# Editing a minibinder against a bacterial Ras family protein

The binder covered a patch of the target made of a lysine-bearing loop, the strands beside it and parts of the flanking helices. The target was a bacterial Ras family protein, possibly just one domain of it, and the binder was a 64-residue miniprotein. All structures and binding outcomes here were computed; none was measured.

Target: MKSAVVVIGSHFVGKSKTINVYLKPKLGLTQKAHVFTLNEKDGFILSQSFEEADRSVDEVIKKYGKYYYFVVAARPKNEEPSNLCEVLEKLSNAGFIVHTVIIDPNDNEIYYDKKADEIINYLKG

Starting binder: SLEGLSPEEQRAFIEAQFERYLREEEERRAAGLPPKNPHPEANIEFSRENPEEFLRDYLDDLNQ

Folding the sequences together gives this model.
Amino acid sequence: MKSAVVVIGSHFVGKSKTINVYLKPKLGLTQKAHVFTLNEKDGFILSQSFEEADRSVDEVIKKYGKYYYFVVAARPKNEEPSNLCEVLEKLSNAGFIVHTVIIDPNDNEIYYDKKADEIINYLKG
Amino acid sequence: SLEGLSPEEQRAFIEAQFERYLREEEERRAAGLPPKNPHPEANIEFSRENPEEFLRDYLDDLNQ
């Protein structure tokens, strides 16, 4: 069943670091890549949150919801604006099993490396 | 960040880096090397449509 991971964090707390610096290399990707293959299935990944990129959730799911894996980012519910609830609902309605990974500020780079491992584990099921 | 550049200069910089990316991918293809990423056409298309994300990804790459 299709798997999605929503990376949750306030602006500037390490969502992009987790995705671009730690996750993409584990998937065998450069930072410029957004489409990947894992276990012979294709996936889609964004490095900026919907809020930071001012990006339509409907349009992203319409264009990229065909992928088996979906990794995106959103701000937590207590921030304004936050697309988190909309993202969770619409990914579920699009047929994904949805997981969340919360990113907080951390001085230890191992933290972000472990969060990237967590994301990969959810994708693999 | 490209803090010392005007918006026009930043756009030109992004366009130049994207054109360099296309050349490098074509050079790999012409040399018979595998693409650096799977789905090279889909990845190029995403970056063409999303220049601001391309810039941020580029800056993250420089900071590694």
């Amino acid at each position: 069943m299709k798997s999605a991971v929503v990376v949750i964090g306030s602006h500037f707390v390490g969502k992009s670091k987790t995705i671009n610096v730690y996750l993409k290399p584990k998937l065998g990707l450069t930072q410029k890549a957004h489409v990947f293959t894992l276990n012979e299935k294709d996936g889609f990944i964004l490095s900026q949150s919907f809020e930071e990129a001012d990006r339509s959730v409907d349009e992203v799911i319409k264009k990229y919801g065909k992928y088996y894996y979906f990794v995106v980012a959103a701000r937590p519910k207590n921030e304004e604006p936050s697309n988190l609830c909309e993202v969770l609902e619409k990914l579920s309605n699009a047929g994904f099993i949805v997981h969340t990974v919360i990113i907080d500020p951390n001085d230890n780079e191992i933290y972000y490396d472990k969060k990237a491992d967590e994301i990969i584990n959810y994708l693999k099921g | 960040s490209l803090e010392g550049l005007s918006p026009e200069e930043q756009r030109a910089f992004i366009e130049a880096q994207f054109e360099r990316y296309l050349r490098e991918e074509e050079e790999r293809r012409a040399a018979g090397l595998p693409p650096k990423n799977p789905h090279p056409e889909a990845n190029i298309e995403f970056s063409r449509e999303n220049p601001e994300e391309f810039l941020r990804d580029y800056l993250d790459d420089l900071n590694q």

The binder's loop and helix 2 lay along the target's stretch from Leu29 to Thr37, while helix 3 reached target Asn20, Lys24, Ser47 and Arg55. Each mutant was made from the best design so far and compared with it.

## Around the target's Thr30 and Lys32

The first mutant, F54D, replaced a phenylalanine in the binder's helix 3 that rested against target Lys32. It was predicted to weaken binding sharply, and no reliable binding arrangement emerged. Aspartate might pair with a lysine in principle, but losing the large nonpolar ring probably mattered more. The starting design was kept.

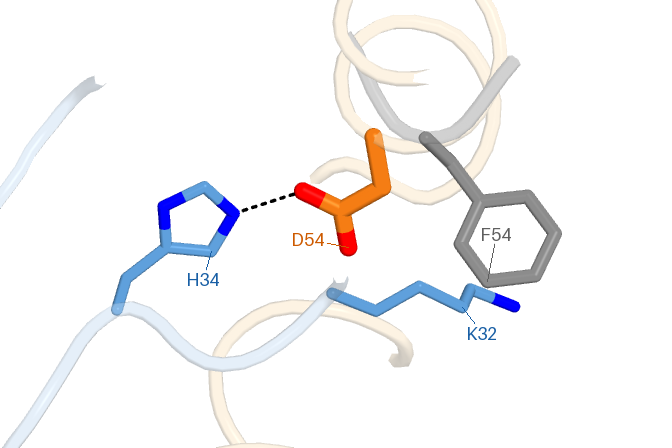
F54D near target Lys32 and His34, with the old side chain in gray, the new one in orange and target residues in blue. Throughout, dashed lines are the polar contacts of just the one model drawn; the text counts only contacts that most of the models share.

N37F changed the binder's loop, where Asn37 hydrogen-bonded to both the backbone and side chain of target Thr30 and lay against Ala33. The calculation strongly disfavored it and could not place the binder with confidence. A phenyl ring cannot make those hydrogen bonds, which likely explains the loss.

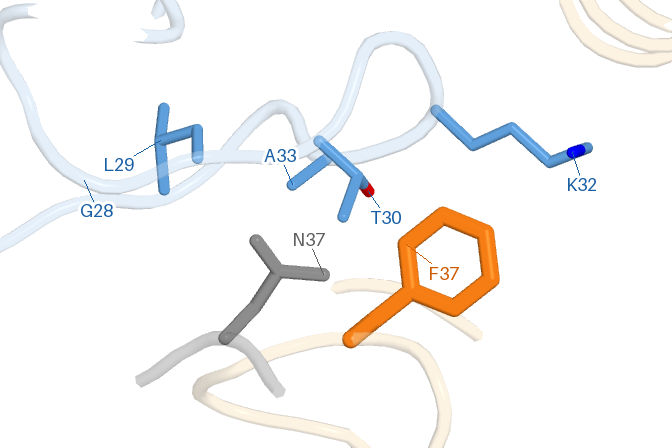
N37F beside target Gly28, Leu29, Thr30, Lys32 and Ala33.

One position earlier, K36E reversed the charge of a binder lysine that only grazed target Gly28 and Thr30. This mutant scored above the start and became the best design so far. Glu36 settled against target Thr30 and formed a salt bridge with Lys32, while binder Phe54 eased away from that lysine. Replacing a like charge with an opposite one beside target Lys32 was the probable benefit.

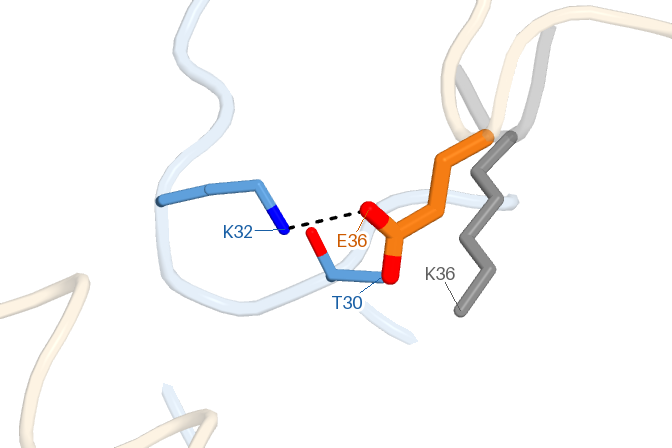
K36E with target Thr30 and Lys32.

## Helix 3 and the contact from helix 1

D57A trimmed a well-connected residue in helix 3. Binder Asp57 hydrogen-bonded to target Asn20, His34 and Ser47, formed a salt bridge with Lys24, and touched Gln31 and Lys32. The mutant ranked worse and was dropped. Alanine kept only the contact with target Gln31, suggesting that this polar cluster needed an acidic group able to reach it.

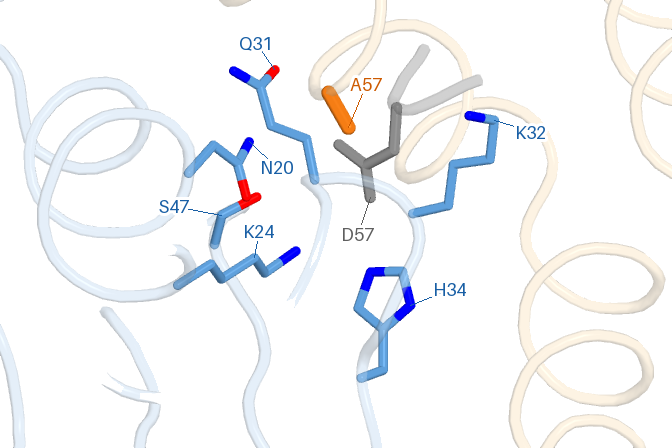
D57A among target Asn20, Lys24, Gln31, Lys32, His34 and Ser47.

In helix 1, Y21Q removed a binder tyrosine that leaned on target Lys32. The edit was predicted to be harmful and was not kept. Glutamine hardly reached the lysine, and binder Asp57 and Tyr58 lost their contacts with it too. An aromatic face suits the long hydrocarbon stem of lysine, so the tyrosine may have helped hold it in place.

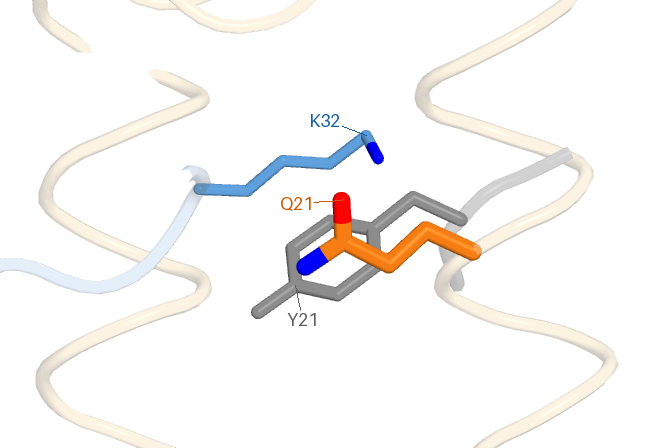
Y21Q next to target Lys32.

E53L put leucine in helix 3, where binder Glu53 had a salt bridge to target Arg55 and hydrogen bonds to the backbone and side chain of Ser47. It was predicted to strengthen binding substantially, making K36E + E53L the best design so far.

Leu53 nestled against target Gln48, and binder Asn50 picked up a hydrogen bond to Arg55. Meanwhile, binder Asp57 lost its links to target Lys24 and His34. The contacts alone do not explain so large a gain. Perhaps the glutamate's bonds had not repaid the cost of stripping water from its charge, a cost leucine avoids.

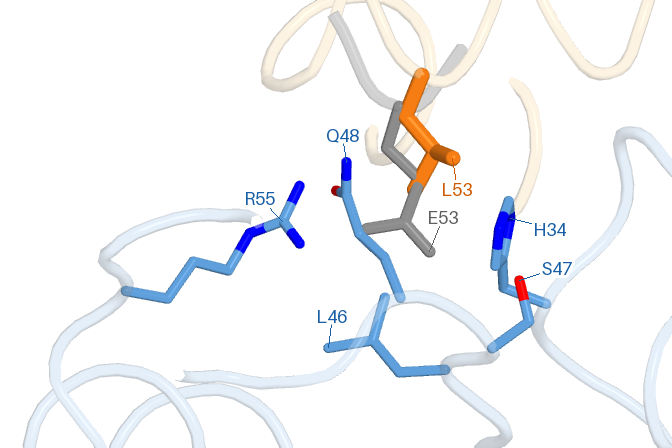
E53L with target His34, Leu46, Ser47, Gln48 and Arg55.

F54L returned to binder Phe54, which by now only brushed target Lys32. The mutant scored far below the best design so far. Leucine made no lasting target contact, and the interface shifted: binder Glu24 gained a salt bridge to target Lys32, while binder Phe46 lost touch with target Leu46. Since both aspartate and leucine fared badly, the ring may have supported the binder's own helix packing.

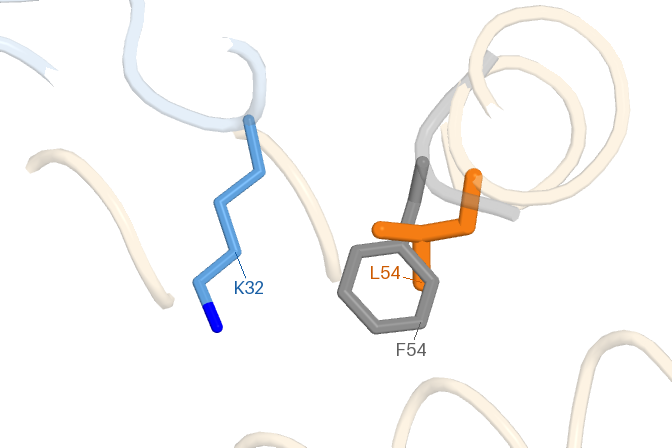
F54L near target Lys32.

## The binder's loop and the helices that follow it

H39M altered a loop histidine on the binder that lay against target Val35 and Phe36 and hydrogen-bonded to Thr37 and Asp42. This ranked much worse, and the calculation found no convincing complex. Methionine could offer nonpolar contact, but presumably could not replace a ring that both packed and made directional hydrogen bonds.

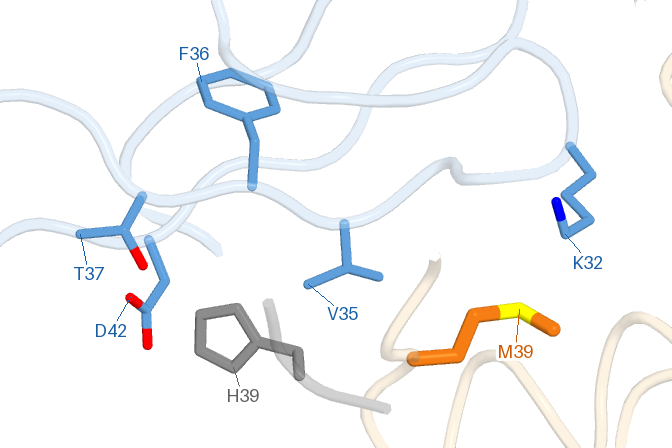
H39M laid onto the earlier design's pose, with target Lys32, Val35, Phe36, Thr37 and Asp42.

With N37I, a branched aliphatic side chain replaced the binder asparagine that bonded to target Thr30 and touched Ala33. The predicted harm was severe, and the binder's placement became uncertain. Isoleucine and phenylalanine differ in size and shape, but neither side chain can hydrogen-bond, which points to the asparagine's amide as the feature that mattered.

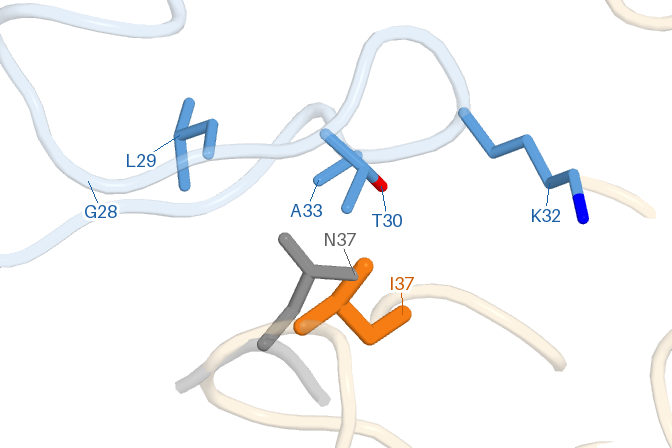
N37I beside target Gly28, Leu29, Thr30, Lys32 and Ala33.

R56V shortened a helix 3 arginine on the binder that hydrogen-bonded to target Ser47. It was heavily disfavored by the calculation. Valine touched target Gln31 instead, and the neighboring binder Asp57 lost its hydrogen bond to target Asn20. Valine is short and a poor helix former, so it may have unsettled this part of helix 3 as well as removing a bond.

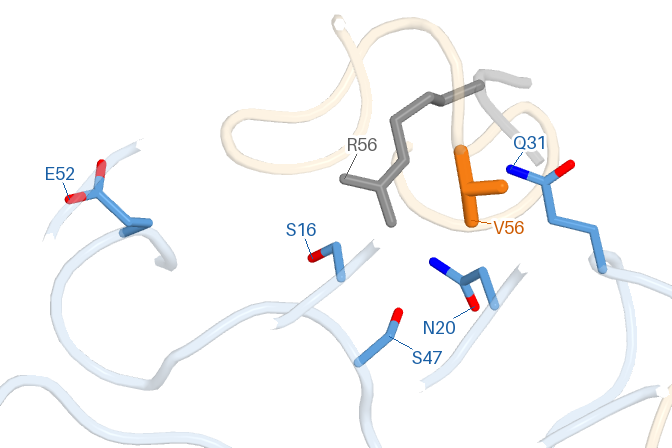
R56V with target Ser16, Asn20, Gln31, Ser47 and Glu52.

At the end of helix 2, E49Y replaced a binder glutamate that had a salt bridge to target Lys63 and a hydrogen bond to Tyr64. The mutant ranked about level with the best design so far, which was retained. Tyrosine made only glancing contact with target Lys63. The lost bonds apparently contributed little, as is common for polar pairs that compete with water.

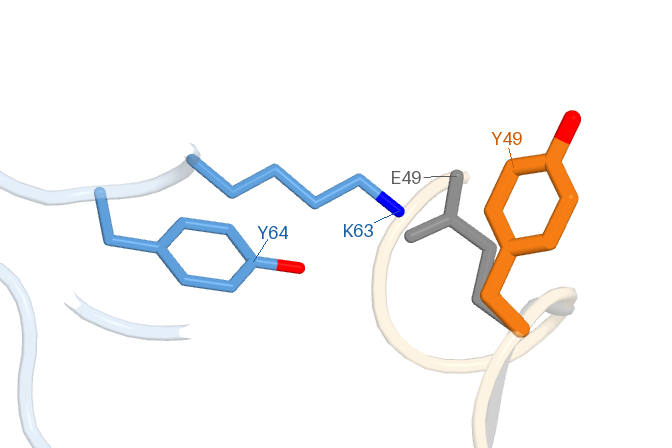
E49Y beside target Lys63 and Tyr64.

N43I also lay in helix 2, where binder Asn43 hydrogen-bonded to the backbone of target His34 and Val35 and sat against Ala33 and Val35. A large weakening of binding was predicted, with no dependable pose. Isoleucine would probably cover those backbone groups while leaving them without hydrogen-bond partners.

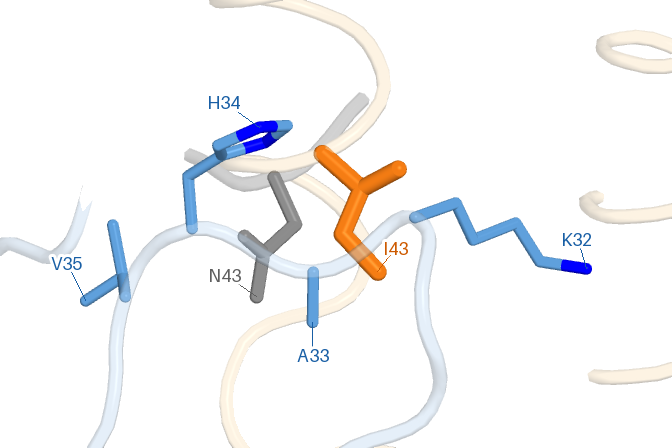
N43I with target Lys32, Ala33, His34 and Val35.

S47F enlarged the binder's own Ser47, a helix 2 residue with only marginal contact to target Lys32. The mutant scored far below the best design so far and gave no trustworthy complex. Little direct contact was there to lose, so crowding by the ring, against either the target or the binder itself, seemed the likelier cause.

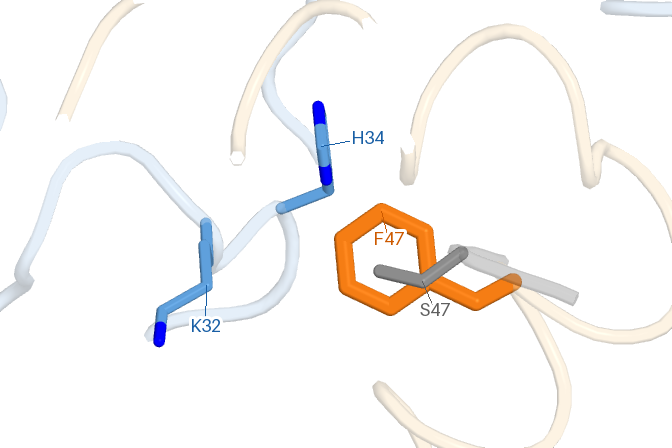
S47F near target Lys32 and His34.

## Helix 3 and the binder's tail

Q64D made the binder's C-terminal glutamine acidic, at a position that scarcely touched target Gln31. The calculation disfavored it by a wide margin. Aspartate formed no persistent contact with the target, and the contacts offer no clear explanation for the size of the drop.

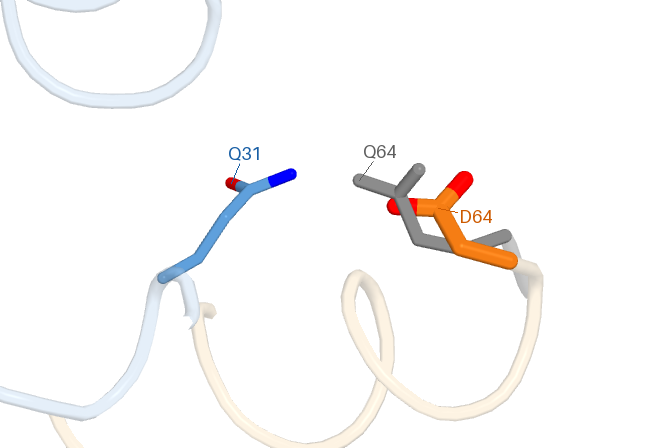
Q64D near target Gln31.

D57E lengthened the binder's Asp57 by one methylene group. At this stage the aspartate hydrogen-bonded to target Asn20 and touched Gln31 and Lys32. The edit was predicted to be helpful and joined K36E + E53L in the best design so far.

Glu57 kept those contacts and restored the hydrogen bonds to target His34 and Ser47 and the salt bridge to Lys24, although binder Arg56 lost its bond to target Ser47. Together with the alanine result, this suggested that the site rewarded a carboxylate with enough reach to engage the whole cluster.

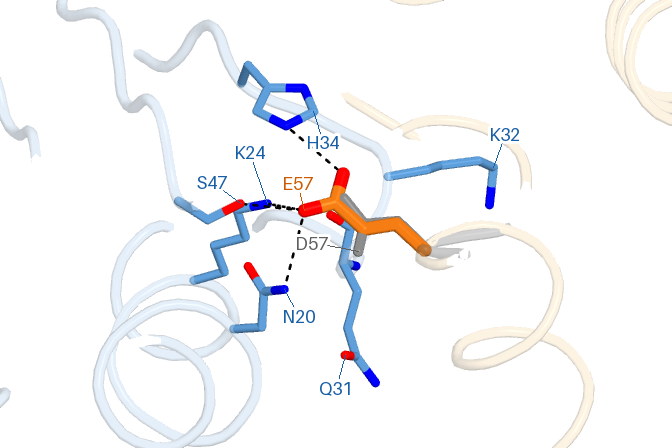
D57E among target Asn20, Lys24, Gln31, Lys32, His34 and Ser47.

F54K placed a lysine at binder Phe54, still only lightly in contact with target Lys32. It ranked far worse, with no well-defined binding mode. Repulsion between the lysines may have contributed, but acidic, aliphatic and basic replacements had all lost heavily. Removal of the aromatic ring was the simplest shared explanation.

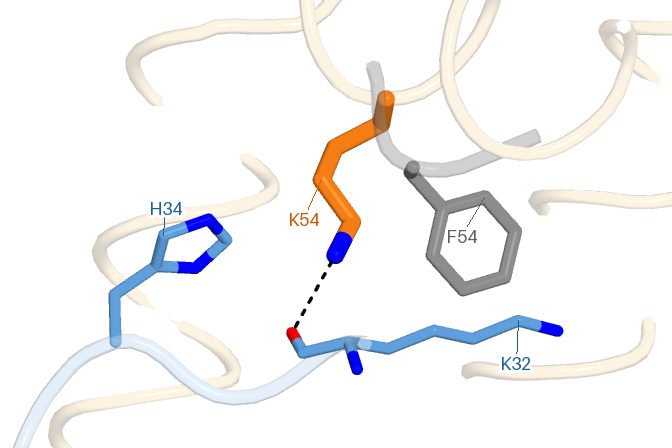
F54K near target Lys32 and His34.

## What this surface asks of a binder

The best design overall carried K36E + E53L + D57E. It ranked far better than the start, and its interface was predicted with confidence.

Final binder: SLEGLSPEEQRAFIEAQFERYLREEEERRAAGLPPENPHPEANIEFSRENPELFLREYLDDLNQ

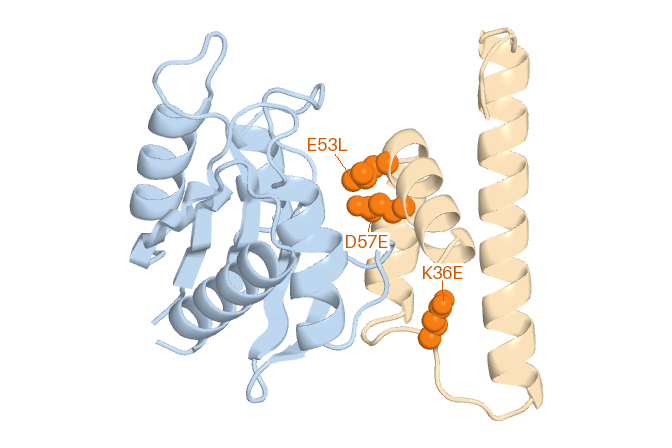
The whole final complex, with the target in pale blue, the binder in pale orange and the side chains that differ from the start as orange spheres.

The predictions favored precise hydrogen bonding along the target's loop and strand: binder Asn37 to target Thr30, binder Asn43 to the backbone of target His34 and Val35, and binder His39 to target Thr37 and Asp42. Every nonpolar replacement tried at these positions was strongly disfavored. Nearby, binder Phe46 lay against target His34, Phe44, Leu46 and Tyr64, though it was never edited.

Around target Lys32, the calculation preferred acidic and aromatic neighbors, notably binder Glu36 and Tyr21, with the unedited Tyr58 and Asp61 also in contact. Binder position 57 did best with glutamate, long enough to reach target Asn20, Lys24, His34 and Ser47. Salt bridges were not always valuable, however: leucine was much preferred at binder position 53, against target Gln48, and giving up the ion pair at binder position 49 was predicted to be harmless.

The predictions argued against removing the binder's Phe54 ring, adding bulk at its Ser47, swapping its Arg56 for valine or changing its Gln64 to aspartate. Phe54, Ser47 and Gln64 had hardly any contact with the target, so a sparse set of contacts was no guarantee that a binder position was free to change.